Designing a minibinder for an Hcp1 family effector

The target was an Hcp1 family type VI secretion system effector.

Target sequence: MPIYMQLDGVPGDATHETHREWMDIETLHWNVARNMNTQAGSTANREASEPTVSEVVLTKVTDSSSTKLFAEACTGRTGKLCTIHLVTTGNPGDTYVEYKLTNTLVSNYSVDTSGDRPVETIRLNFTKMEVKYIPHDENHSPQSPMIASYDLTTTKAA

Starting binder: GEEVDLTFRPDNPVKMPENVMLSLMHLMPPEDYEIMRPIAPDFKRELREVERREDLTEEERERAVLRLMHEAVRKFRERKRRRNQ

Nothing here was measured at the bench: every structure and every effect on binding is a computer prediction.

The first step was L27K, and with it predicted binding weakened sharply. Leu27, in the binder's first helix, had rested against the target's Val131 and Tyr150, but with lysine the binder could not be placed reliably. A charged side chain was probably a poor match for that hydrophobic surface. The starting design remained the template, the best design so far and the base for the next mutation.

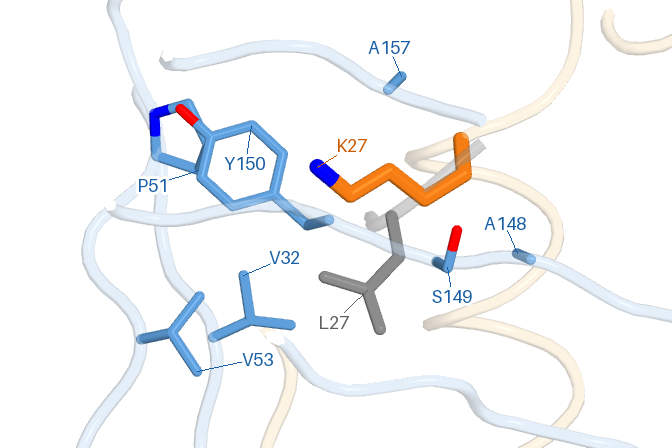
L27K, with the old side chain in gray, the new one in orange, and target residues including Val32, Ala148 and Tyr150 in blue. Here and below, any dashes link polar atoms that lie close in one sampled model; only those that persist from model to model count as bonds in the text.

Think of L24V as a large downgrade to predicted binding. Leu24, a turn earlier in the same helix, had touched the target's Val131, Met146, Ile147 and Ala148. The variant had no dependable bound position and was dropped. Valine is hydrophobic too, but one carbon smaller, so it may have left this patch underfilled.

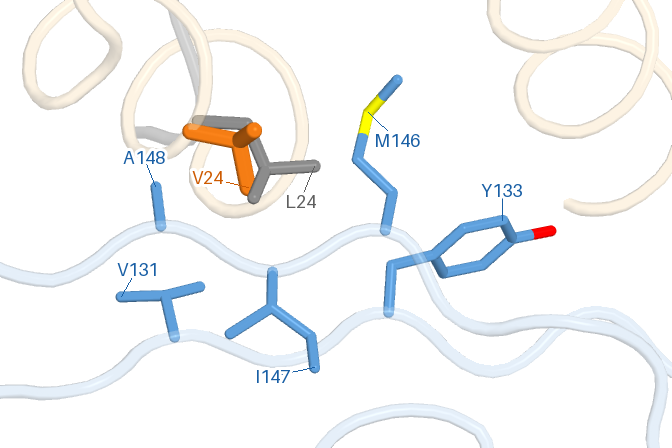
L24V beside the target's Val131, Met146, Ile147 and Ala148.

For the variant combining E3H, L27W and R77T, we'd expect binding to be far weaker than the template's. The binder's Glu3, on its strand, had hydrogen-bonded to the target's Asn31. Leu27 had supplied hydrophobic contact, and Arg77, in the binder's third helix, had bonded to the target backbone at Ser144 and Pro145. No trustworthy complex emerged, and the blame could not be pinned on any one mutation. None was kept.

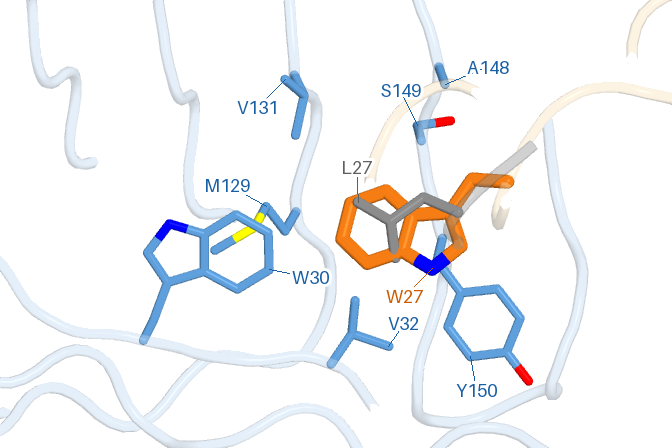
L27W, one of the three mutations, among the target's Trp30, Met129, Val131 and Tyr150.

Introduced into the binder, P13A left predicted affinity about the same. Pro13, early in the first helix, had only grazed the target's Met1, and alanine made no lasting contact. The binder shifted on the target, but there was apparently little to lose at this position. The template kept its proline.

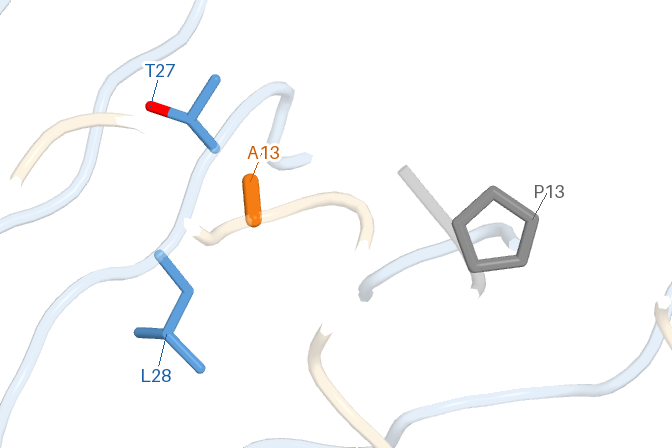
P13A near the target's Thr27 and Leu28, with the old binder laid onto the new pose.

With D5E, modelled binding held steady. Asp5, on the binder's strand, had hydrogen-bonded to the target's His29. The longer glutamate kept that bond and also lay against His29 and Asn31. The added contact brought no clear benefit, so Asp5 stayed.

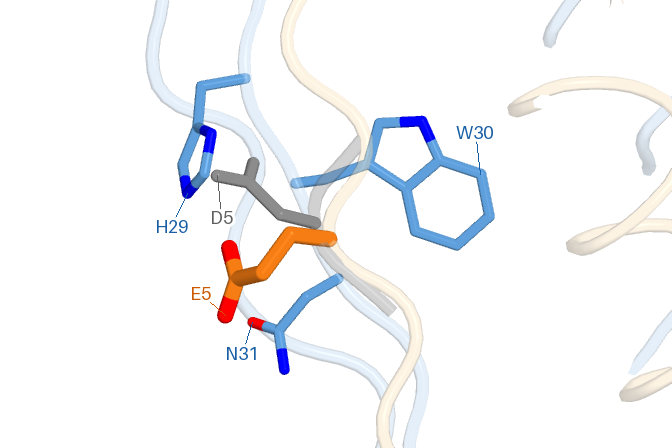
D5E alongside the target's His29, Trp30 and Asn31.

H26M, in the first helix, came out as an upgrade to predicted binding. The binder's His26 had touched the target's Val32 and made a backbone hydrogen bond to Arg34. Methionine preserved both and lay along the target's Ala33 and Arg34 as well. Its flexible, nonpolar chain plausibly fitted this stretch better than an imidazole ring. Elsewhere, the binder's Leu27 reached the target's Pro51, and the binder's His70 reached the target's Pro135. This variant became the template.

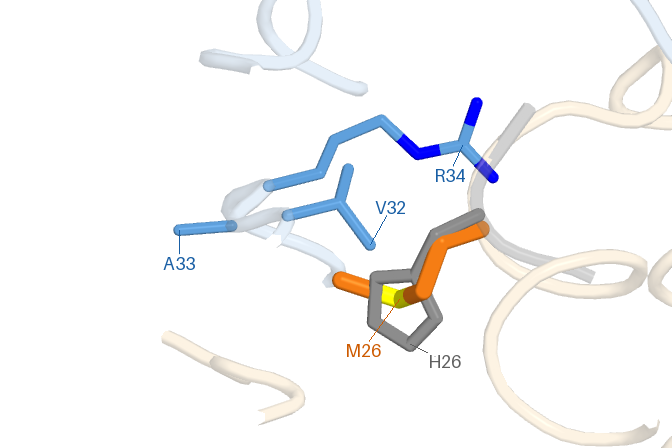
H26M next to the target's Val32, Ala33 and Arg34.

For the D5H variant, we'd expect binding on par with the new template's. Histidine leaned on the target's His29 and Asn31 but gave up the aspartate's hydrogen bond, and the binder's Leu27 slipped away from the target's Pro51. Neither the charge nor the hydrogen bond at position 5 seemed essential. The mutation was not carried forward.

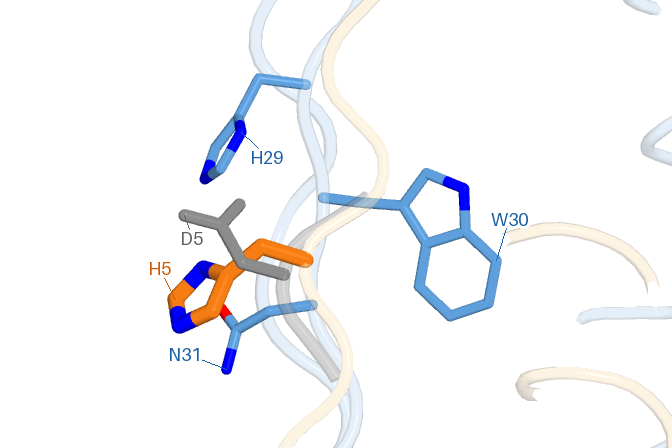
D5H with the target's His29, Trp30 and Asn31.

Introduced together, Y33F, F43V and H70N improved predicted affinity. In the binder's second helix, Phe33 touched the target's Met36 just as tyrosine had, and position 43 had no regular contact before or after. In the third helix, Asn70 kept histidine's contact with the target's Pro135 and added hydrogen bonds to Tyr133 and the backbone of His136. An amide can both donate and accept such bonds, which makes it a tempting explanation, but no mutation was tested alone. All three entered the template.

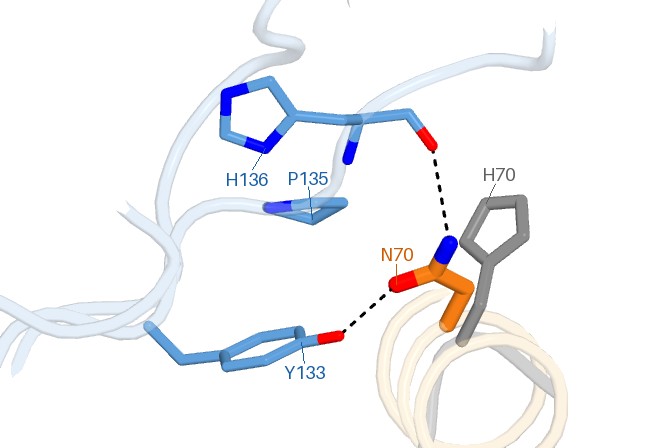
H70N, one of the three mutations, with the target's Tyr133, Pro135 and His136.

With M26Q, predicted binding fell steeply. The binder's Met26 had been lying against the target's Val32 and Arg34, whereas the glutamine variant found no convincing place on the target. The two side chains are similar in length, so the polar amide was the likely problem. Histidine had been tolerated, perhaps because its flat ring can still cover nonpolar atoms. Met26 stayed.

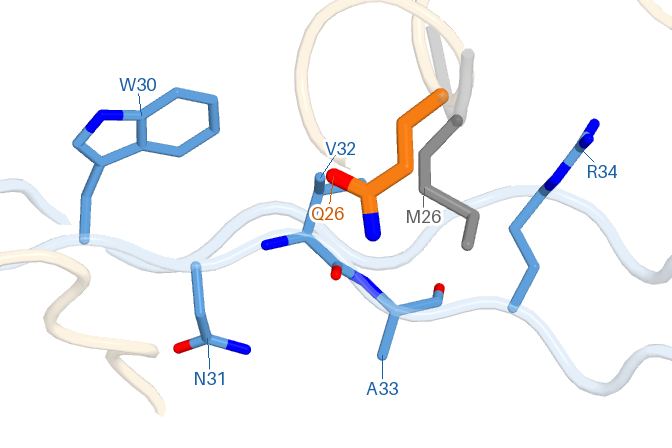
M26Q by the target's Val32, Ala33 and Arg34, with the variant laid onto the earlier design's pose.

Think of P17M as a major upgrade to computed binding. Pro17, in the binder's first helix, had made no consistent contact, while methionine reached the target's Tyr96 and Tyr133. Methionine sits well against aromatic rings, and removing a proline may also have steadied the helix. The binder's strand and the loop after it gained contacts with the target's His29 and Thr27. Meanwhile, the binder's Leu24 lost touch with the target's Ala148, and its Leu27 with the target's Val131 and Tyr150. The variant took over as the template.

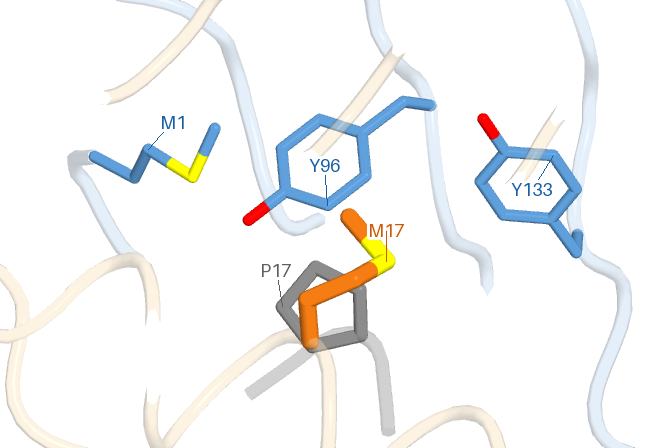
P17M with the target's Met1, Tyr96 and Tyr133.

For the D5S variant, we'd expect binding much like the template's. By now the binder's Asp5 simply rested against the target's His29, and the small serine hydrogen-bonded to Asn31 instead. The binder's Glu62 lost contact with the target's Thr88. Position 5 again looked indifferent to which polar residue it held, and the template was unchanged.

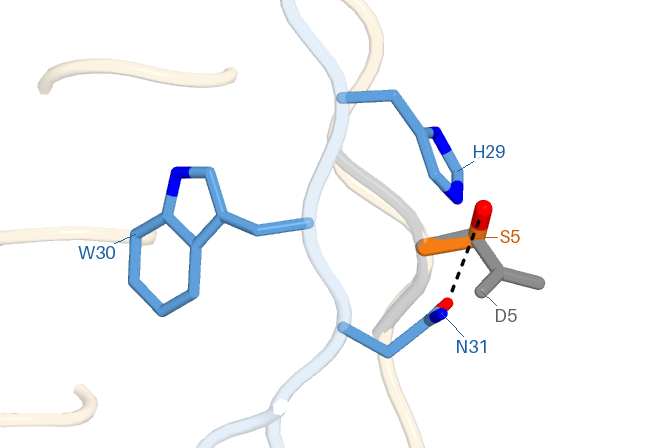
D5S facing the target's His29, Trp30 and Asn31.

Introduced into the binder's strand, F8Y conserved predicted affinity. Phe8 had paired its backbone with the target's Leu28 and set its ring among Leu28, Leu86 and Tyr99. Tyrosine did the same, also touched the target's Trp30, and hydrogen-bonded to Trp30 and Tyr99. Those bonds may only have repaid the cost of taking a hydroxyl out of water. Phe8 was retained.

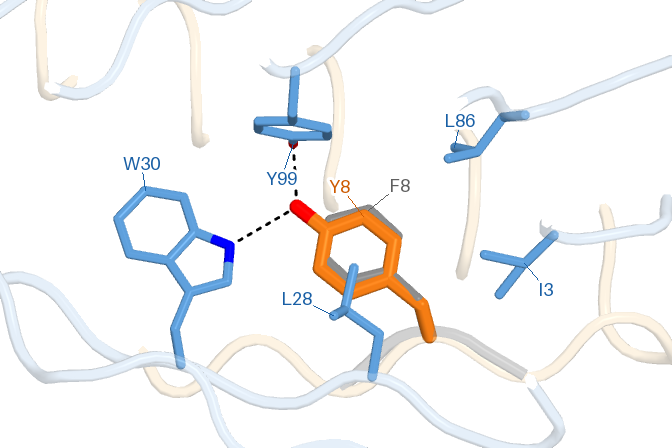
F8Y among the target's Leu28, Trp30, Leu86 and Tyr99.

With L24P, F33Y and N70D together, modelled binding weakened greatly. The binder's Pro24 kept the target's Val131 but lost Met146 and Ile147, and its Tyr33 only brushed the target's Arg34 and Met36. The binder's Asp70 still bonded to the target's Tyr133. Among other shifts, the binder's Arg37 came close to the target's Arg46, a pairing of like charges. A proline inside the first helix was the natural suspect, since it breaks helical hydrogen bonding, but this step could not single it out. All three mutations were discarded.

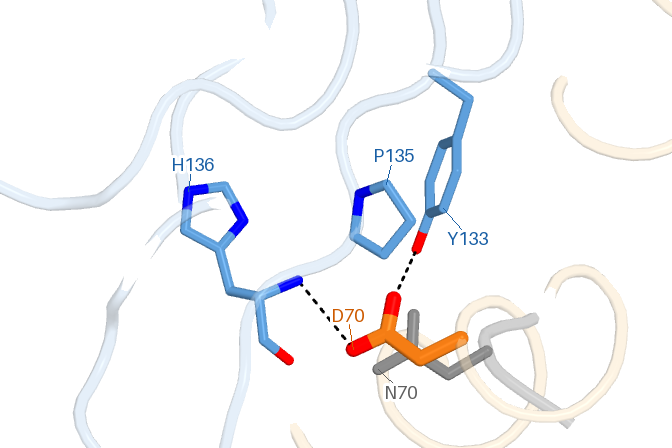
N70D, one of the three mutations, near the target's Tyr133, Pro135 and His136.

L27W, this time alone, amounted to a neutral mutation for predicted binding. The binder's Leu27 now lay on the target's Met129 and Ala148, and the larger tryptophan extended to Ser149 and Tyr150. Gains elsewhere came with losses, including hydrogen bonds from the binder's strand to the target's His29. There was evidently room for a big hydrophobic ring, although that did not clear tryptophan in the earlier triple mutant, which had a different template. Leu27 stayed.

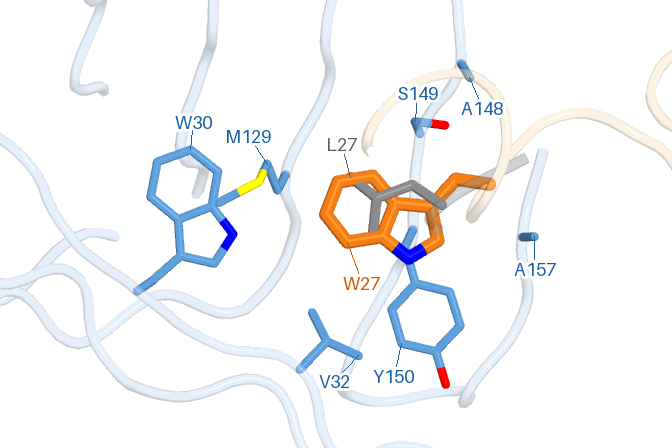
L27W with the target's Met129, Ala148, Ser149 and Tyr150.

For the L24I variant, we'd expect binding on a level with the template's. The binder's Ile24 kept the target's Val131 and Met146 and traded Ile147 for Tyr133. Isoleucine branches near the backbone as valine does but matches leucine in size, which suggests that valine had lacked bulk, though it too was tried on an earlier template. The leucine was kept.

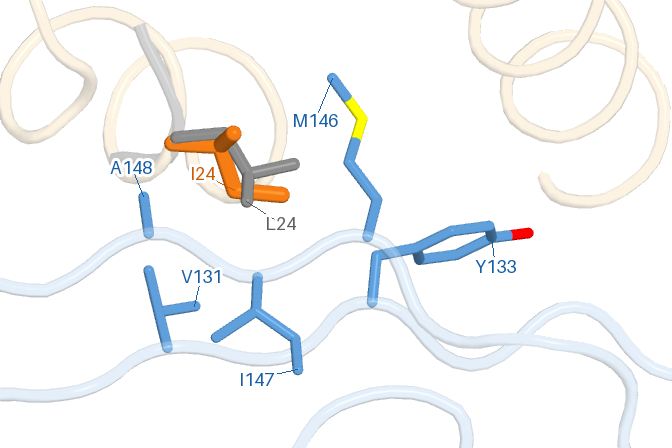
L24I beside the target's Val131, Tyr133, Met146 and Ile147.

Introduced as a set, P30E, V43F and L66H left computed affinity essentially unchanged. In the binder's second helix, position 30 skimmed the target's Arg34 with either residue, and position 43 still had no steady partner. In the third helix, Leu66 had touched the target's Met1, Tyr96 and Tyr133. Histidine held on to the first two and exchanged Tyr133 for Thr88. The individual effects could have been small or could have cancelled, and the set was not adopted.

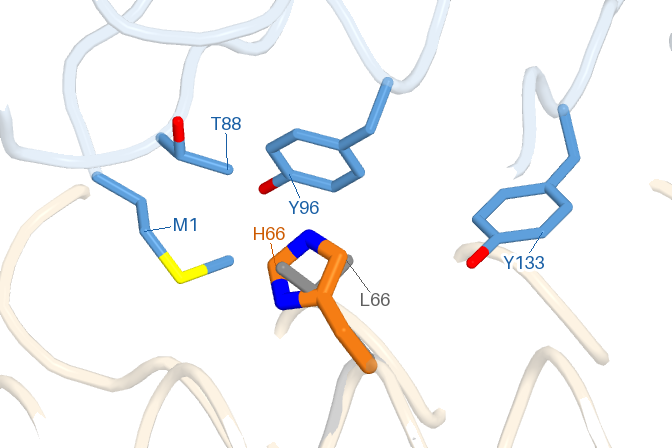
L66H, one of the three mutations, with the target's Met1, Thr88, Tyr96 and Tyr133.

With M16G, predicted binding held steady. Met16, in the binder's first helix, had nestled against the target's Met1, Ile3 and Leu86, and glycine lost all of that, while the binder's Leu27 picked up the target's Trp30. Removing a hydrophobic side chain would usually carry a cost, and the contacts did not explain why none appeared. The template kept Met16.

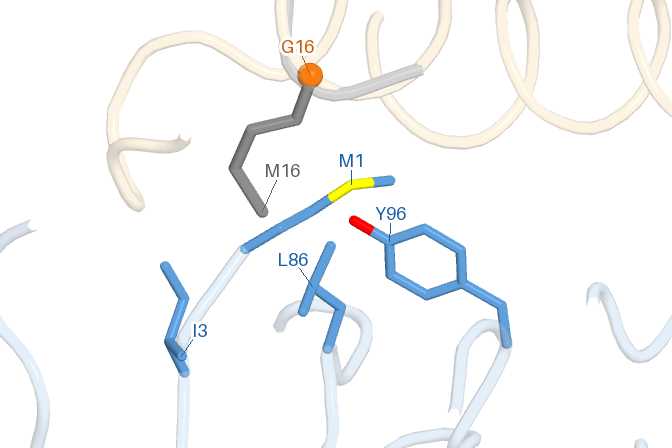
M16G near the target's Met1, Ile3, Leu86 and Tyr96.

Think of R77Y as a neutral mutation for modelled binding. The binder's Arg77 had hydrogen-bonded to the target backbone at Ser144 and Pro145. Tyrosine kept the bond to Pro145 and leaned on the target's Met146, while the binder's Met25 lost a backbone bond to the target's Arg34. A positive charge seemed unnecessary at position 77, but the swap offered no gain and was not kept.

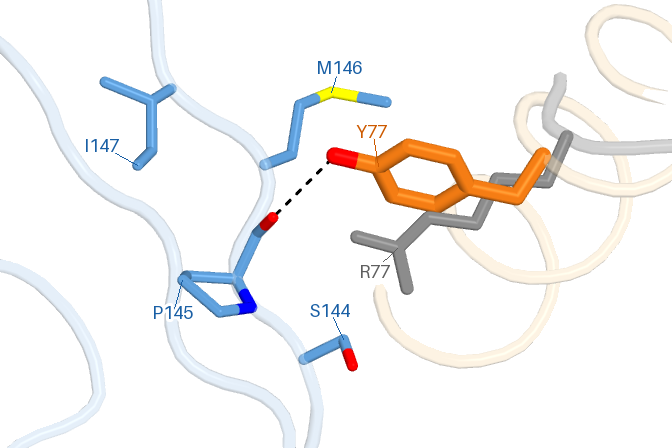
R77Y alongside the target's Ser144, Pro145 and Met146.

The best design overall was the template reached with P17M, which also carried H26M, Y33F, F43V and H70N. It was predicted to bind far better than the starting design, with a confidently modelled interface.

Final binder: GEEVDLTFRPDNPVKMMENVMLSLMMLMPPEDFEIMRPIAPDVKRELREVERREDLTEEERERAVLRLMNEAVRKFRERKRRRNQ

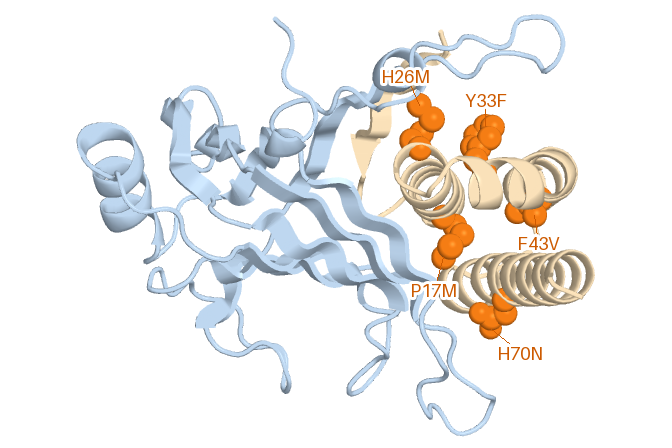
The whole final complex, with the target in pale blue, the binder in pale orange, and the side chains that differ from the start as orange spheres.

Against this target, the predictions favored a binder whose strand paired with the target backbone from Leu28 to Arg34, with an aromatic ring at binder position 8 near the target's Leu86 and Tyr99. Beside that strand, they favored a hydrophobic face on the first helix. That meant methionine at 17 for the target's Tyr96 and Tyr133, leucine or isoleucine at 24 for its Val131 and Met146, methionine at 26 for its Val32 and Arg34, and leucine or tryptophan at 27 for its Met129 and Ala148.

The binder's third helix completed the interface, with Glu62 bonding to the target's Thr89 and Leu66, Met69, Val73 and Phe76 covering the target's Tyr133 and Met146. Asparagine at 70 was favored only as part of a group, and either arginine or tyrosine served at 77. Binder position 5 accepted every polar residue tried, and positions 13 and 16 tolerated small ones.

The predictions argued most clearly against lysine at binder position 27, glutamine at 26 and valine at 24, with proline at 24 also suspect. Extra contacts alone often changed little. The gains traceable to single mutations both came from placing methionine where it could reach more of the target's nonpolar surface.